The target is a CS domain-containing protein from Sauria, and the sequence used here may be just one domain of it.

Target: SSQVVITVYAKTPLPELSSVKANRTTVDVHIVFEGDKVFQAELELWGVINVQKSAVSLLPSKVEITLQKAPPLTWARLEHPQTEKDSSSDHSVY

Starting antibody, heavy chain (HC) and light chain (LC) variable domains: VH: EVQLVESGGGLVQPGGSLRLSCAASGFSLKYFEMHWVRQAPGKGLEWVSAISRDGGRTYYADSVKGRFTISRDNSKNTLYLQMNSLRAEDTAVYYCAREYIDYLSNSDGLAVWGQGTLVTVSS VL: DIQMTQSPSSLSASVGDRVTITCQASQDIDNDLNWYQQKPGKAPKLLIYDASKLHTGVPSRFSGSGSGTDFTFTISSLQPEDIATYYCQQGYSSPWTFGQGTKVEIK

Predicted starting complex, target first:
């Protein structure tokens, strides 16, 4: 499809403390829920997205993050394999 | 009222050390990434350091790497900057700053700032 | 490191004038660009984030545009209280960097 949907299930997300930061190739999800619960994920996406056409919906029992693909090609998976260095560390596991 | 208040600035000799504190009030620090930004007298703004919400990731400008350490104590609602091996070029007003939160954005815009604390490194 | 270059370094304009400041990044930063206002002796104030979004409480005469490497900040009608130094800042990658600043004065 032309979209990728990421769904985070938990009670009562708190919009004033939560964020979804995105650029064309990355998404940083930080969702705070009732009871001081946190979901955190940092994703290096397989493909490129259009941030302006993407959206976040906060619902009573979940957060839906809809990413608009650009171009709308099928992705092999959500994330790019972790094979490239992005820091000064040379640690390689697995 | 949301506030950040820096303290710990002062006069120190080259090679000396100083620890800055940033006390947060009106909000819980643990939900926010925090930054230090400095400004030498009569000069522009220079980003110094940032720290993730839980303290697990820290970031530094090249000019301070190996000499400065950012840390946080979320139970005390306080951010710190340990400054070692100070140099004359570290003389500046040091601000702590909090990120703005928006649902879907690229930006780490800094919406809440303290009043700043002056550090003077001089013989 | 991503260098941010502002133009001009300073300007002088009359009340009511349209003021334009540009900011150029040394590499593509998407729209991860913020604008700040700083008055003498005060901490900076966030005006615009994500290149074009107005921060809460900021007057509508301030606006921003651009993406990639070239960004523009505009004051549509300069007011006396807009005398300040303005900075752009990229938040795309560490180390986060500011432009050198643009001093705006009323002539």
């Amino acid at each position: 499809s032309s979209q990728v949907v990421i769904t985070v299930y938990a009670k009562t997300p708190l919009p004033e403390l939560s964020s979804v930061k995105a650029n064309r190739t990355t998404v940083d999800v930080h969702i705070v829920f009732e009871g001081d619960k946190v979901f955190q994920a940092e994703l290096e996406l397989w493909g490129v997205i259009n941030v302006q056409k993407s959206a976040v919906s906060l619902l009573p029992s979940k957060v839906e993050i809809t990413l608009q693909k650009a171009p709308p090609l099928t992705w092999a998976r959500l994330e790019h394999p972790q094979t490239e260095k992005d820091s000064s560390s040379d640690h390689s596991v697995y | 009222e949301v506030q950040l208040v820096e303290s710990g600035g002062g006069l120190v000799q080259p090679g000396g050390s100083l620890r800055l504190s940033c006390a947060a009030s009106g909000f819980s620090l643990k939900y926010f990434e925090m930054h230090w930004v400095r400004q030498a007298p009569g000069k522009g703004l220079e980003w110094v350091s940032a720290i993730s919400r839980d303290g697990g990731r820290t970031y530094y400008a090249d000019s301070v790497k190996g000499r400065f350490t950012i840390s946080r104590d979320n139970s005390k609602n306080t951010l710190y900057l340990q400054m070692n091996s100070l140099r004359a070029e570290d003389t500046a007003v040091y601000y702590c700053a909090r990120e703005y939160i928006d649902y879907l954005s690229n930006s780490d815009g800094l919406a809440v700032w303290g009043q700043g604390t002056l550090v003077t490194v001089s013989s | 490191d991503i260098q941010m270059t502002q133009s001009p370094s300073s300007l002088s304009a009359s009340v009511g004038d349209r003021v334009t400041i540009t900011c150029q990044a040394s590499q593509d930063i998407d729209n991860d660009l913020n604008w700040y206002q700083q008055k003498p002796g005060k901490a900076p104030k966030l005006l615009i984030y994500d290149a074009s979004k107005l921060h809460t409480g900021v007057p509508s005469r301030f606006s921003g545009s651009g993406s990639g490497t070239d960004f523009t900040f505009t004051i549509s009608s300069l007011q006396p209280e807009d005398i300040a130094t303005y900075y752009c800042q990229q938040g795309y990658s560490s180390p986060w960097t500011f432009g050198q600043g643009t001093k705006v004065e009323i002539k």

Every structure and every binding effect below is computed, not measured. Residues are numbered sequentially along each chain.

The first mutant carries three swaps. HC Ser105Gly, in CDR-H3, replaces a residue whose backbone hydrogen bonds with target Val20 and Ala22. HC Ser107Asp changes a neighbor with no steady contact, and LC Tyr92Lys, in CDR-L3, changes a ring that lightly touches target Asn23. Predicted affinity decreases, so the starting design remains the baseline. The model settles on no trustworthy pose, so new contacts can't be read. One possible reason is that glycine makes the loop more flexible and loosens its backbone pairing.

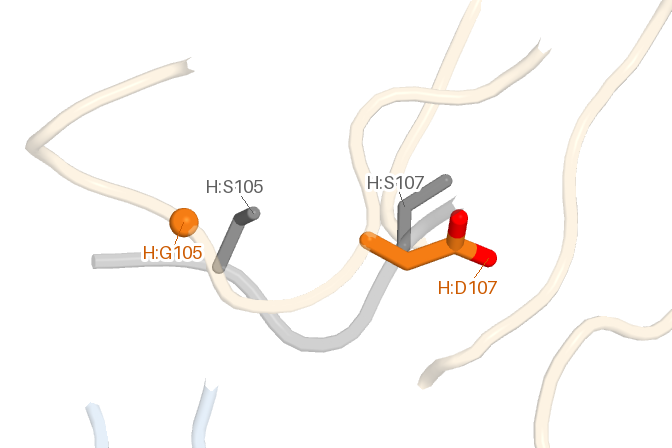
HC Ser105Gly and Ser107Asp, with old side chains in gray and new ones in orange; target residues are blue in these close-ups, but none lies near enough to be drawn here. Dashes in these pictures mark polar contacts in a single prediction; the text counts only contacts that most of the models share.

Next come four swaps. HC Arg53Tyr (CDR-H2) replaces a side chain that hydrogen bonds to target Ser19 and His30. HC Ile101Leu replaces one packed on target Leu17 and Ser19. HC Ser107Trp changes a residue without steady contact, and LC Asp28Ser (CDR-L1) changes the partner in a salt bridge with target Arg24. The mutant underperforms the baseline in silico and is dropped. Its pose is again unreliable. Serine has no charge to offer Arg24, which may be part of the problem.

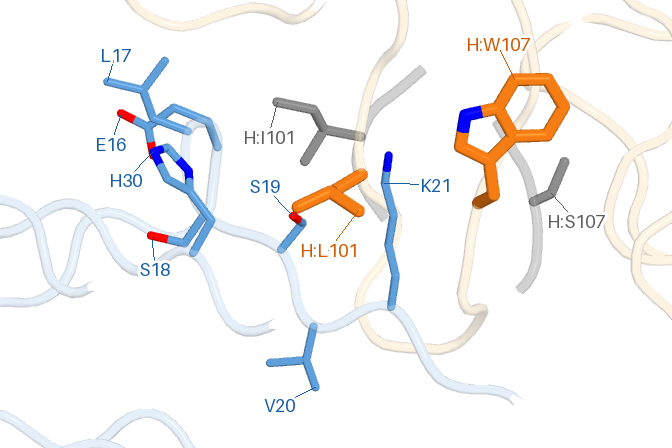
HC Ile101Leu and Ser107Trp, near target Leu17, Ser19 and Lys21.

Two swaps follow. HC Tyr103Leu, in CDR-H3, replaces a ring packed on target Pro15 and Leu58, at a position whose backbone also hydrogen bonds with target Val20. LC Asp32Asn changes a CDR-L1 residue with no steady contact. Together they are predicted to be advantageous, and this mutant becomes the baseline. Leu103 keeps the backbone bond and packs on target Ser18, Val56 and Leu58, while LC Asn32 just reaches target Asn23. Nearby, HC Asn106 now hydrogen bonds to the backbone of target Ala22. A greasy, ringless side chain probably suits Val56 and Leu58.

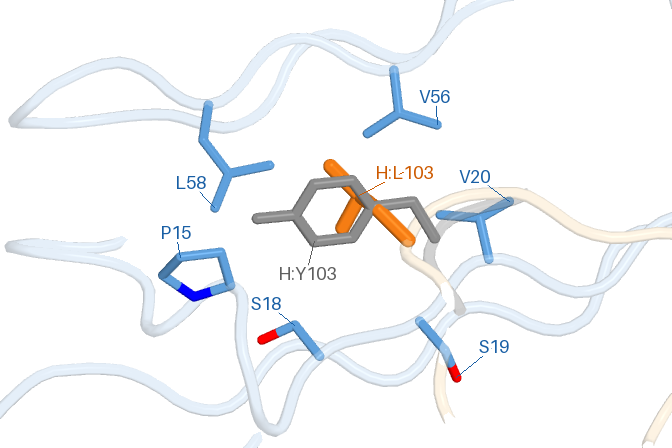
HC Tyr103Leu, near target Ser18, Val56 and Leu58.

The next mutant combines HC Arg57Thr, HC Leu103Asn and HC Asn106Leu. Arg57, in CDR-H2, forms salt bridges with target Asp28 and Glu42; Leu103 and Asn106 make the contacts just described. The trio is expected to hurt, and the baseline stands. Thr57 has no steady contact, Asn103 touches Pro15 and Leu58 but loses the backbone bond to Val20, and Leu106 trades its polar bond for packing on target Val51. Losing a positive charge opposite two acidic residues is a likely cost, though the swaps can't be separated.

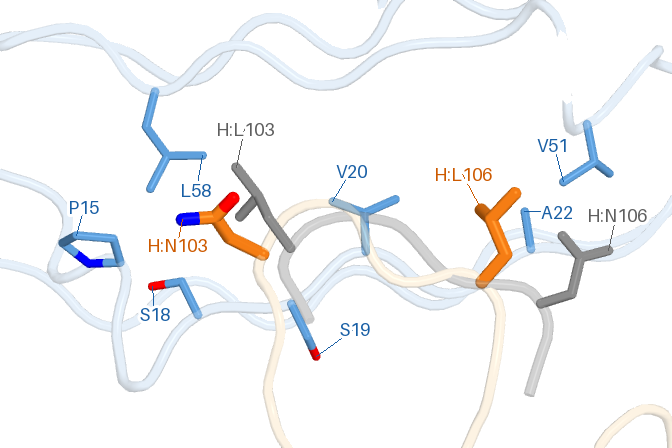
HC Leu103Asn and Asn106Leu, near target Pro15, Val20, Val51 and Leu58.

HC Asp102Val and LC Tyr92Phe are tried together. Asp102 lightly touches target Ser18 and Ser19, and LC Tyr92 packs on target Asn23. This mutant outperforms the baseline in silico and replaces it. Yet the contacts don't explain why: Val102 adds only a light touch on Val20, Phe92 touches Asn23 less than tyrosine did, and HC Arg53 loses its hydrogen bond to Ser19.

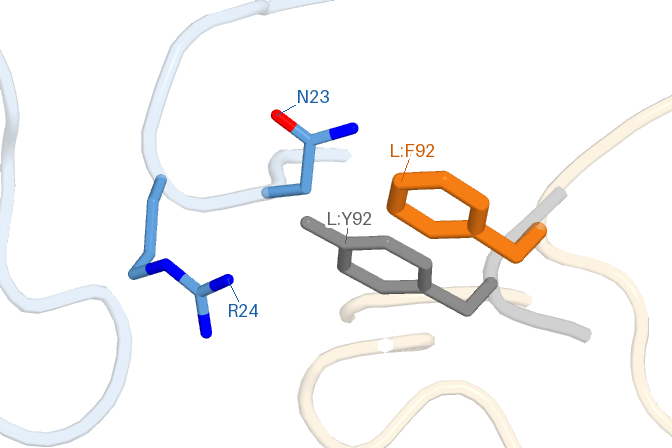
LC Tyr92Phe, near target Asn23 and Arg24.

Another CDR-H3 trio is HC Val102Asp, HC Leu103His and HC Ser105Thr. Val102 touches the target only lightly, Leu103 packs on Ser18, Val56 and Leu58, and Ser105 pairs through its backbone with Val20 and Ala22. Predicted affinity decreases, and the mutant is set aside. The backbone bonds at 103 and 105 survive, and His103 still reaches Val56 and Leu58, along with Pro15. Histidine's polarity may fit this greasy patch less well than leucine.

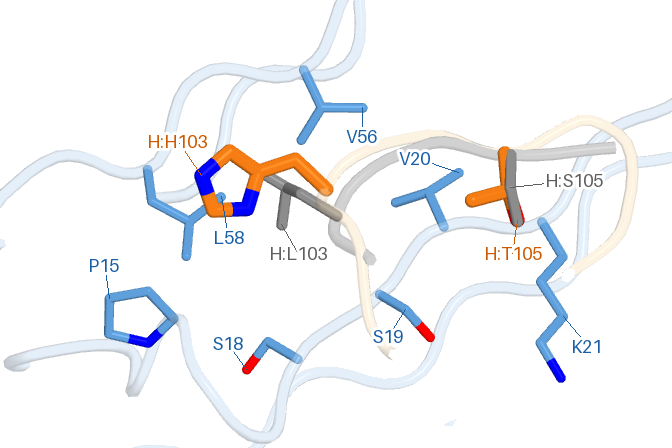
HC Leu103His and Ser105Thr, near target Pro15, Val20, Val56 and Leu58.

HC Val102Asp returns, now with HC Ser105Trp and LC Phe92Leu. The old residues make a light touch on Ser18, Ser19 and Val20, the two-residue backbone pairing, and a light touch on Asn23, respectively. The combination is predicted to be severely damaging, so the baseline is unchanged. No dependable pose emerges. Tryptophan is far larger than serine, and probably crowds a spot where the loop's backbone lies against the target.

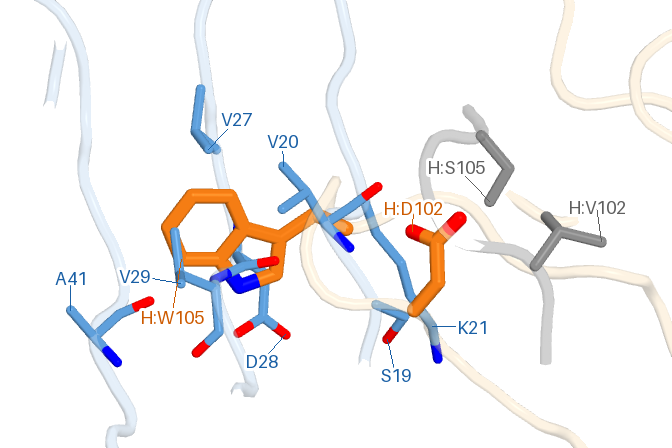
HC Val102Asp and Ser105Trp, near target Ser19, Val20 and Lys21.

Two swaps come next: HC Ser105Asn, at the same backbone-pairing position, and LC Asp30Gln in CDR-L1, where aspartate forms a salt bridge with target Arg24 and hydrogen bonds to its backbone. The pair underperforms in silico and isn't kept. Asn105 preserves both backbone bonds. Gln30 still bonds to the backbone of Arg24 and packs on Asn23 and Arg24, but, being neutral, it can't hold the salt bridge, a plausible cause of the loss.

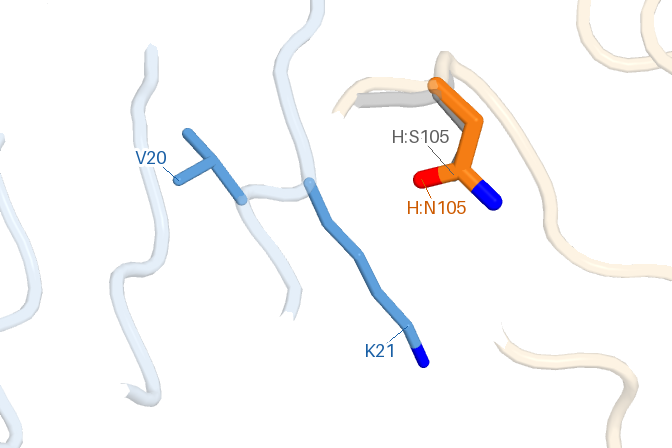
HC Ser105Asn, near target Val20 and Lys21.

HC Ser105Asn appears again, alongside HC Leu103Glu, HC Asn106Thr and LC Asp28Asn. The baseline residues supply backbone pairing at 105, packing on Val56 and Leu58 at 103, a hydrogen bond to the backbone of Ala22 at 106, and a salt bridge with Arg24 from the light chain. Predicted affinity falls sharply, and the mutant is rejected. There is no reliable pose to inspect, but a charged glutamate is likely a poor match for the greasy surface under Leu103.

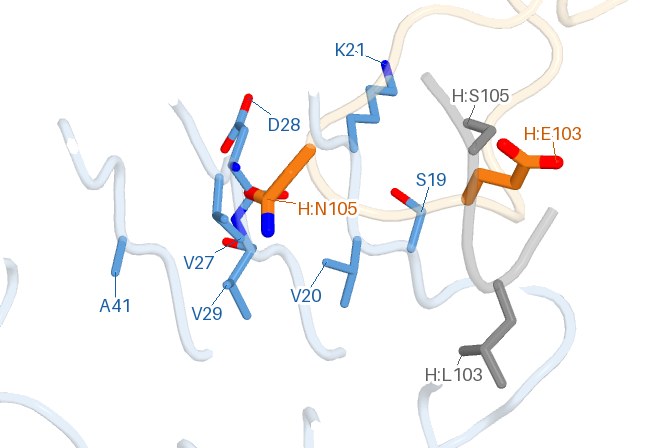
HC Leu103Glu and Ser105Asn, near target Ser19, Val20 and Lys21.

HC Leu103Arg is now paired with HC Leu104Ile. Leu104 packs on target Val20, Ser54, Ala55 and Val56, beside the patch Leu103 covers. The double swap is expected to hurt badly, and the baseline holds. Arg103 keeps its backbone bond with Val20 but packs only on Leu58; Ile104 no longer packs on Ala55. HC Arg53 regains its bond to Ser19 and LC Asn31 packs on Gln52, evidently without compensating. A positive charge probably sits poorly against Val56 and Leu58.

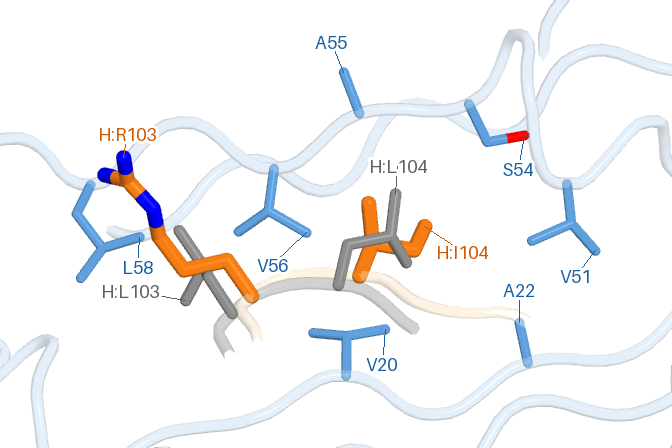
HC Leu103Arg and Leu104Ile, near target Val20, Ala55, Val56 and Leu58.

Four heavy-chain swaps arrive at once: Tyr31His, Leu104Pro, Asn106Tyr and Asp108Tyr. Tyr31, in CDR-H1, packs on target Leu17 and hydrogen bonds to Asp36. Leu104 and Asn106 act as before, and Asp108 forms a salt bridge with target Lys21. In silico, the mutant falls far behind the baseline, which stays. His31 retains the bond to Asp36, and Tyr106 spreads over many residues, including Val51, Ala55 and Val56. But Pro104 packs only on Val56, Tyr108 lacks the salt bridge, and the backbone bonds at 103 and 105 vanish. Rigid proline may have disturbed the loop.

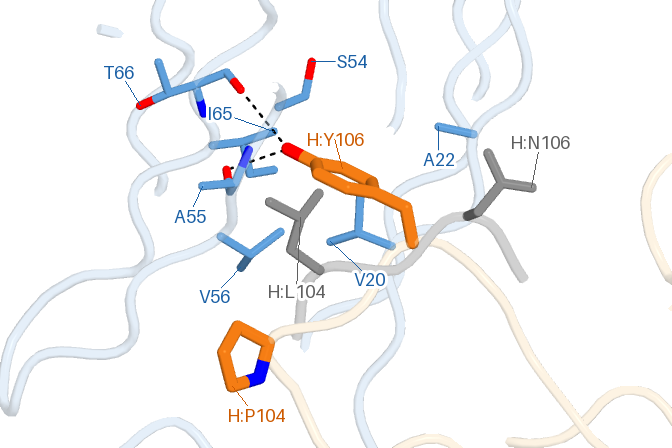
HC Leu104Pro and Asn106Tyr, near target Val20, Ala22, Ala55 and Val56.

The next four swaps are HC Asp54Asn, HC Asn106Val, LC Gly91Ser and LC Pro95Ser. Only Asn106 has a steady contact beforehand, its hydrogen bond to the backbone of Ala22. The set is expected to help, and becomes the baseline. Val106 gives up that bond and packs on target Val51, a sensible greasy match. The other three still show no steady contact, and HC Glu33 loses its salt bridge with Lys21, so the contacts explain the gain only in part.

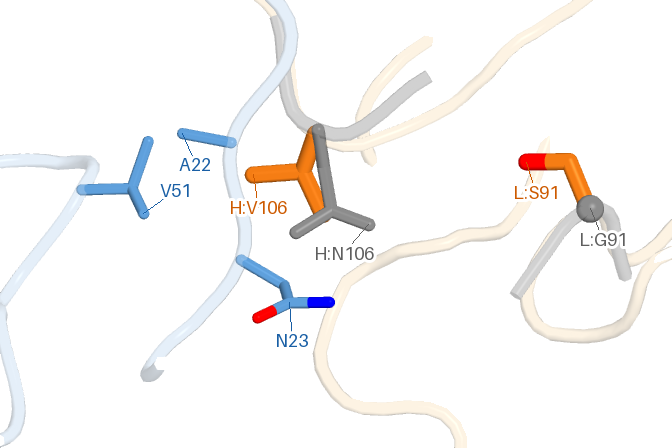
HC Asn106Val and LC Gly91Ser, near target Ala22, Asn23 and Val51.

HC Ile101Leu is tried again, with HC Leu103Gly. Ile101 currently packs on target Glu16 and Leu17, Leu103 on Val56 and Leu58. Modelled binding weakens greatly, and the pair is discarded. No trustworthy pose remains. Glycine has no side chain to cover Val56 and Leu58, which may account for much of the damage.

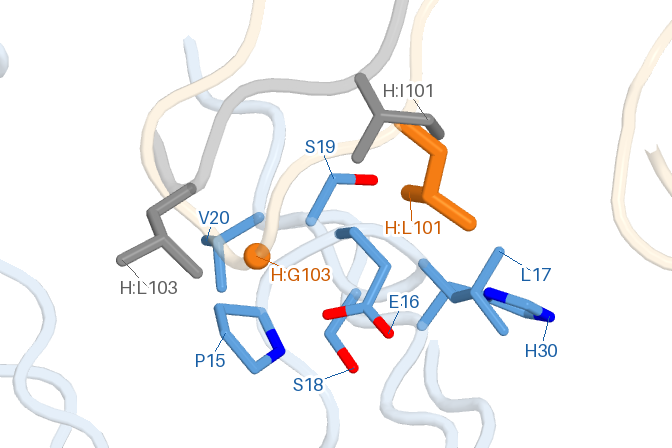
HC Ile101Leu and Leu103Gly, near target Glu16, Leu17 and Ser18.

Four adjacent or nearby CDR-H3 residues change together: HC Val102Ile, Leu103Pro, Leu104Tyr and Val106Leu. Val102 only grazes the target, while the other three pack on its greasy surface, Leu104 most broadly, from Val20 to Val56. The mutant is predicted to be highly damaging, leaving the baseline in place. With no credible pose, the cause stays uncertain; tyrosine's bulk at 104 may not fit where leucine did.

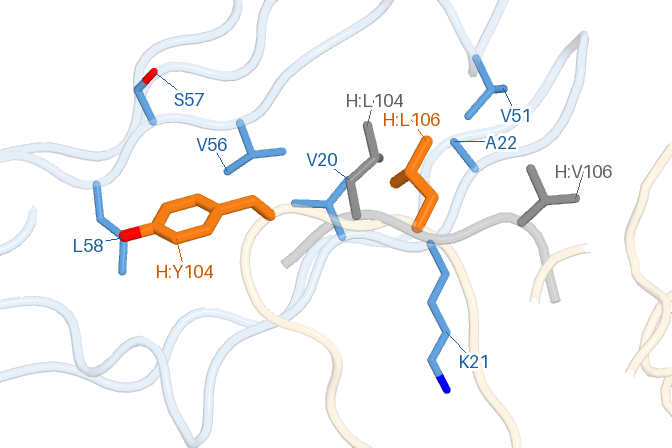
HC Leu104Tyr and Val106Leu, near target Val20, Val51 and Val56.

HC Lys30Arg and HC Ile101Pro come as a pair. Lys30, in CDR-H1, forms a salt bridge with target Asp36, and Ile101 packs on Glu16 and Leu17. Predicted affinity drops by a large margin, so neither swap is carried forward. Arg30 keeps the positive charge but only brushes Asp36, and Pro101 makes only light touches. Glu33 recovers its salt bridge with Lys21, and Arg53 its bond to Ser19, yet the weaker contacts at both swapped positions probably matter more.

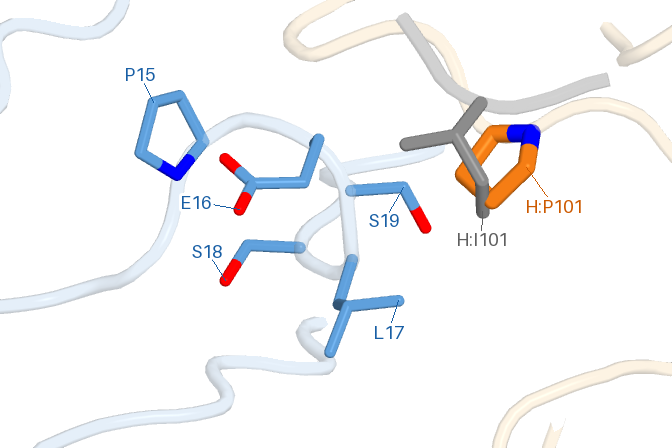
HC Ile101Pro, near target Glu16, Leu17, Ser18 and Ser19.

HC Phe32Tyr, HC Ser52Arg and LC Asn31Leu form the next mutant. Phe32 packs on target Leu17, Ser52 has no steady contact, and LC Asn31 lightly touches target Gln52. The trio outperforms the baseline in silico and takes its place. Tyr32 still packs on Leu17, LC Leu31 packs more firmly on Gln52, and Arg52 forms salt bridges with Asp28 and Glu42, though Arg57 gives up its own with Glu42. Arg53 also bonds to Ser19 and to the backbone of Leu17. A positive charge beside two acidic residues is the likeliest benefit.

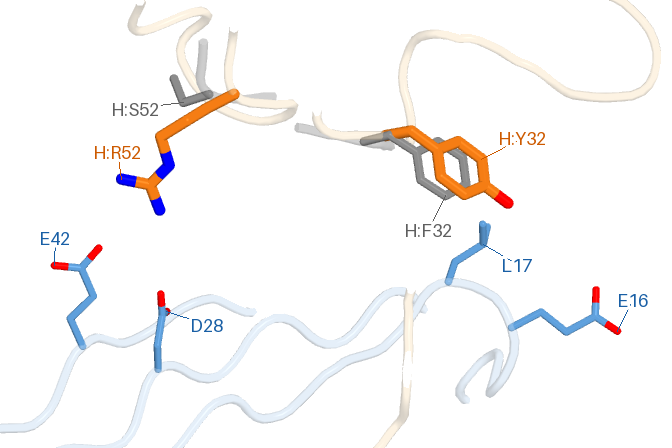
HC Phe32Tyr and Ser52Arg, near target Glu16, Leu17, Asp28 and Glu42.

No further mutants follow, so this one is the overall best, and it is predicted to bind far better than the starting antibody.

Final design: VH: EVQLVESGGGLVQPGGSLRLSCAASGFSLKYYEMHWVRQAPGKGLEWVSAIRRNGGRTYYADSVKGRFTISRDNSKNTLYLQMNSLRAEDTAVYYCAREYIVLLSVSDGLAVWGQGTLVTVSS VL: DIQMTQSPSSLSASVGDRVTITCQASQDIDLNLNWYQQKPGKAPKLLIYDASKLHTGVPSRFSGSGSGTDFTFTISSLQPEDIATYYCQQSFSSSWTFGQGTKVEIK

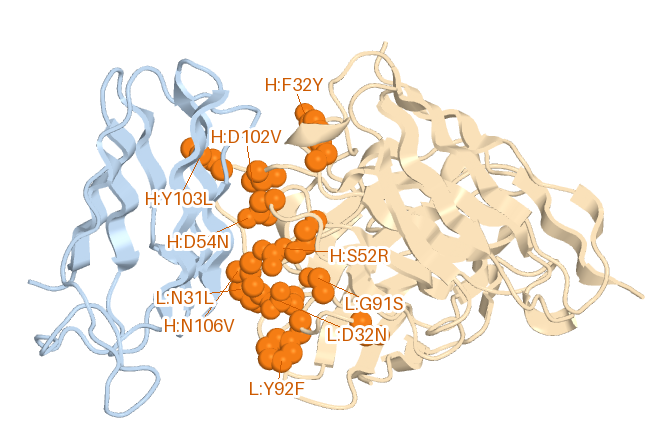
The whole final complex, target in pale blue and binder in pale orange, with side chains that differ from the start shown as orange spheres.

What does this target want from a binder? The predictions favor a greasy center in CDR-H3. Leucine at HC 103 covers Val56 and Leu58, and every mutant replacing it with a polar, charged, glycine or proline residue loses, though always alongside other swaps. Leucine at 104 and valine at 106 extend that surface toward Ala55 and Val51. At 105, a small serine supports backbone pairing with Val20 and Ala22; all four replacements sit in losing mutants, with tryptophan's among the worst. Isoleucine at 101 is also best left alone, since leucine and proline appear only in losing combinations.

Around that center, charge matters. Positive side chains at HC 30 and 52 suit Asp36, and Asp28 with Glu42; at 30, lysine looks safer than arginine. Negative ones suit Lys21 (HC Asp108) and Arg24 (LC Asp28 and Asp30), and neutral replacements at these three positions occur only in losing mutants. The things to avoid are charge over the Val56 and Leu58 patch, bulk at 105, and proline within the CDR-H3 loop. Because the swaps nearly always came in groups, these are leanings of the model, not isolated effects.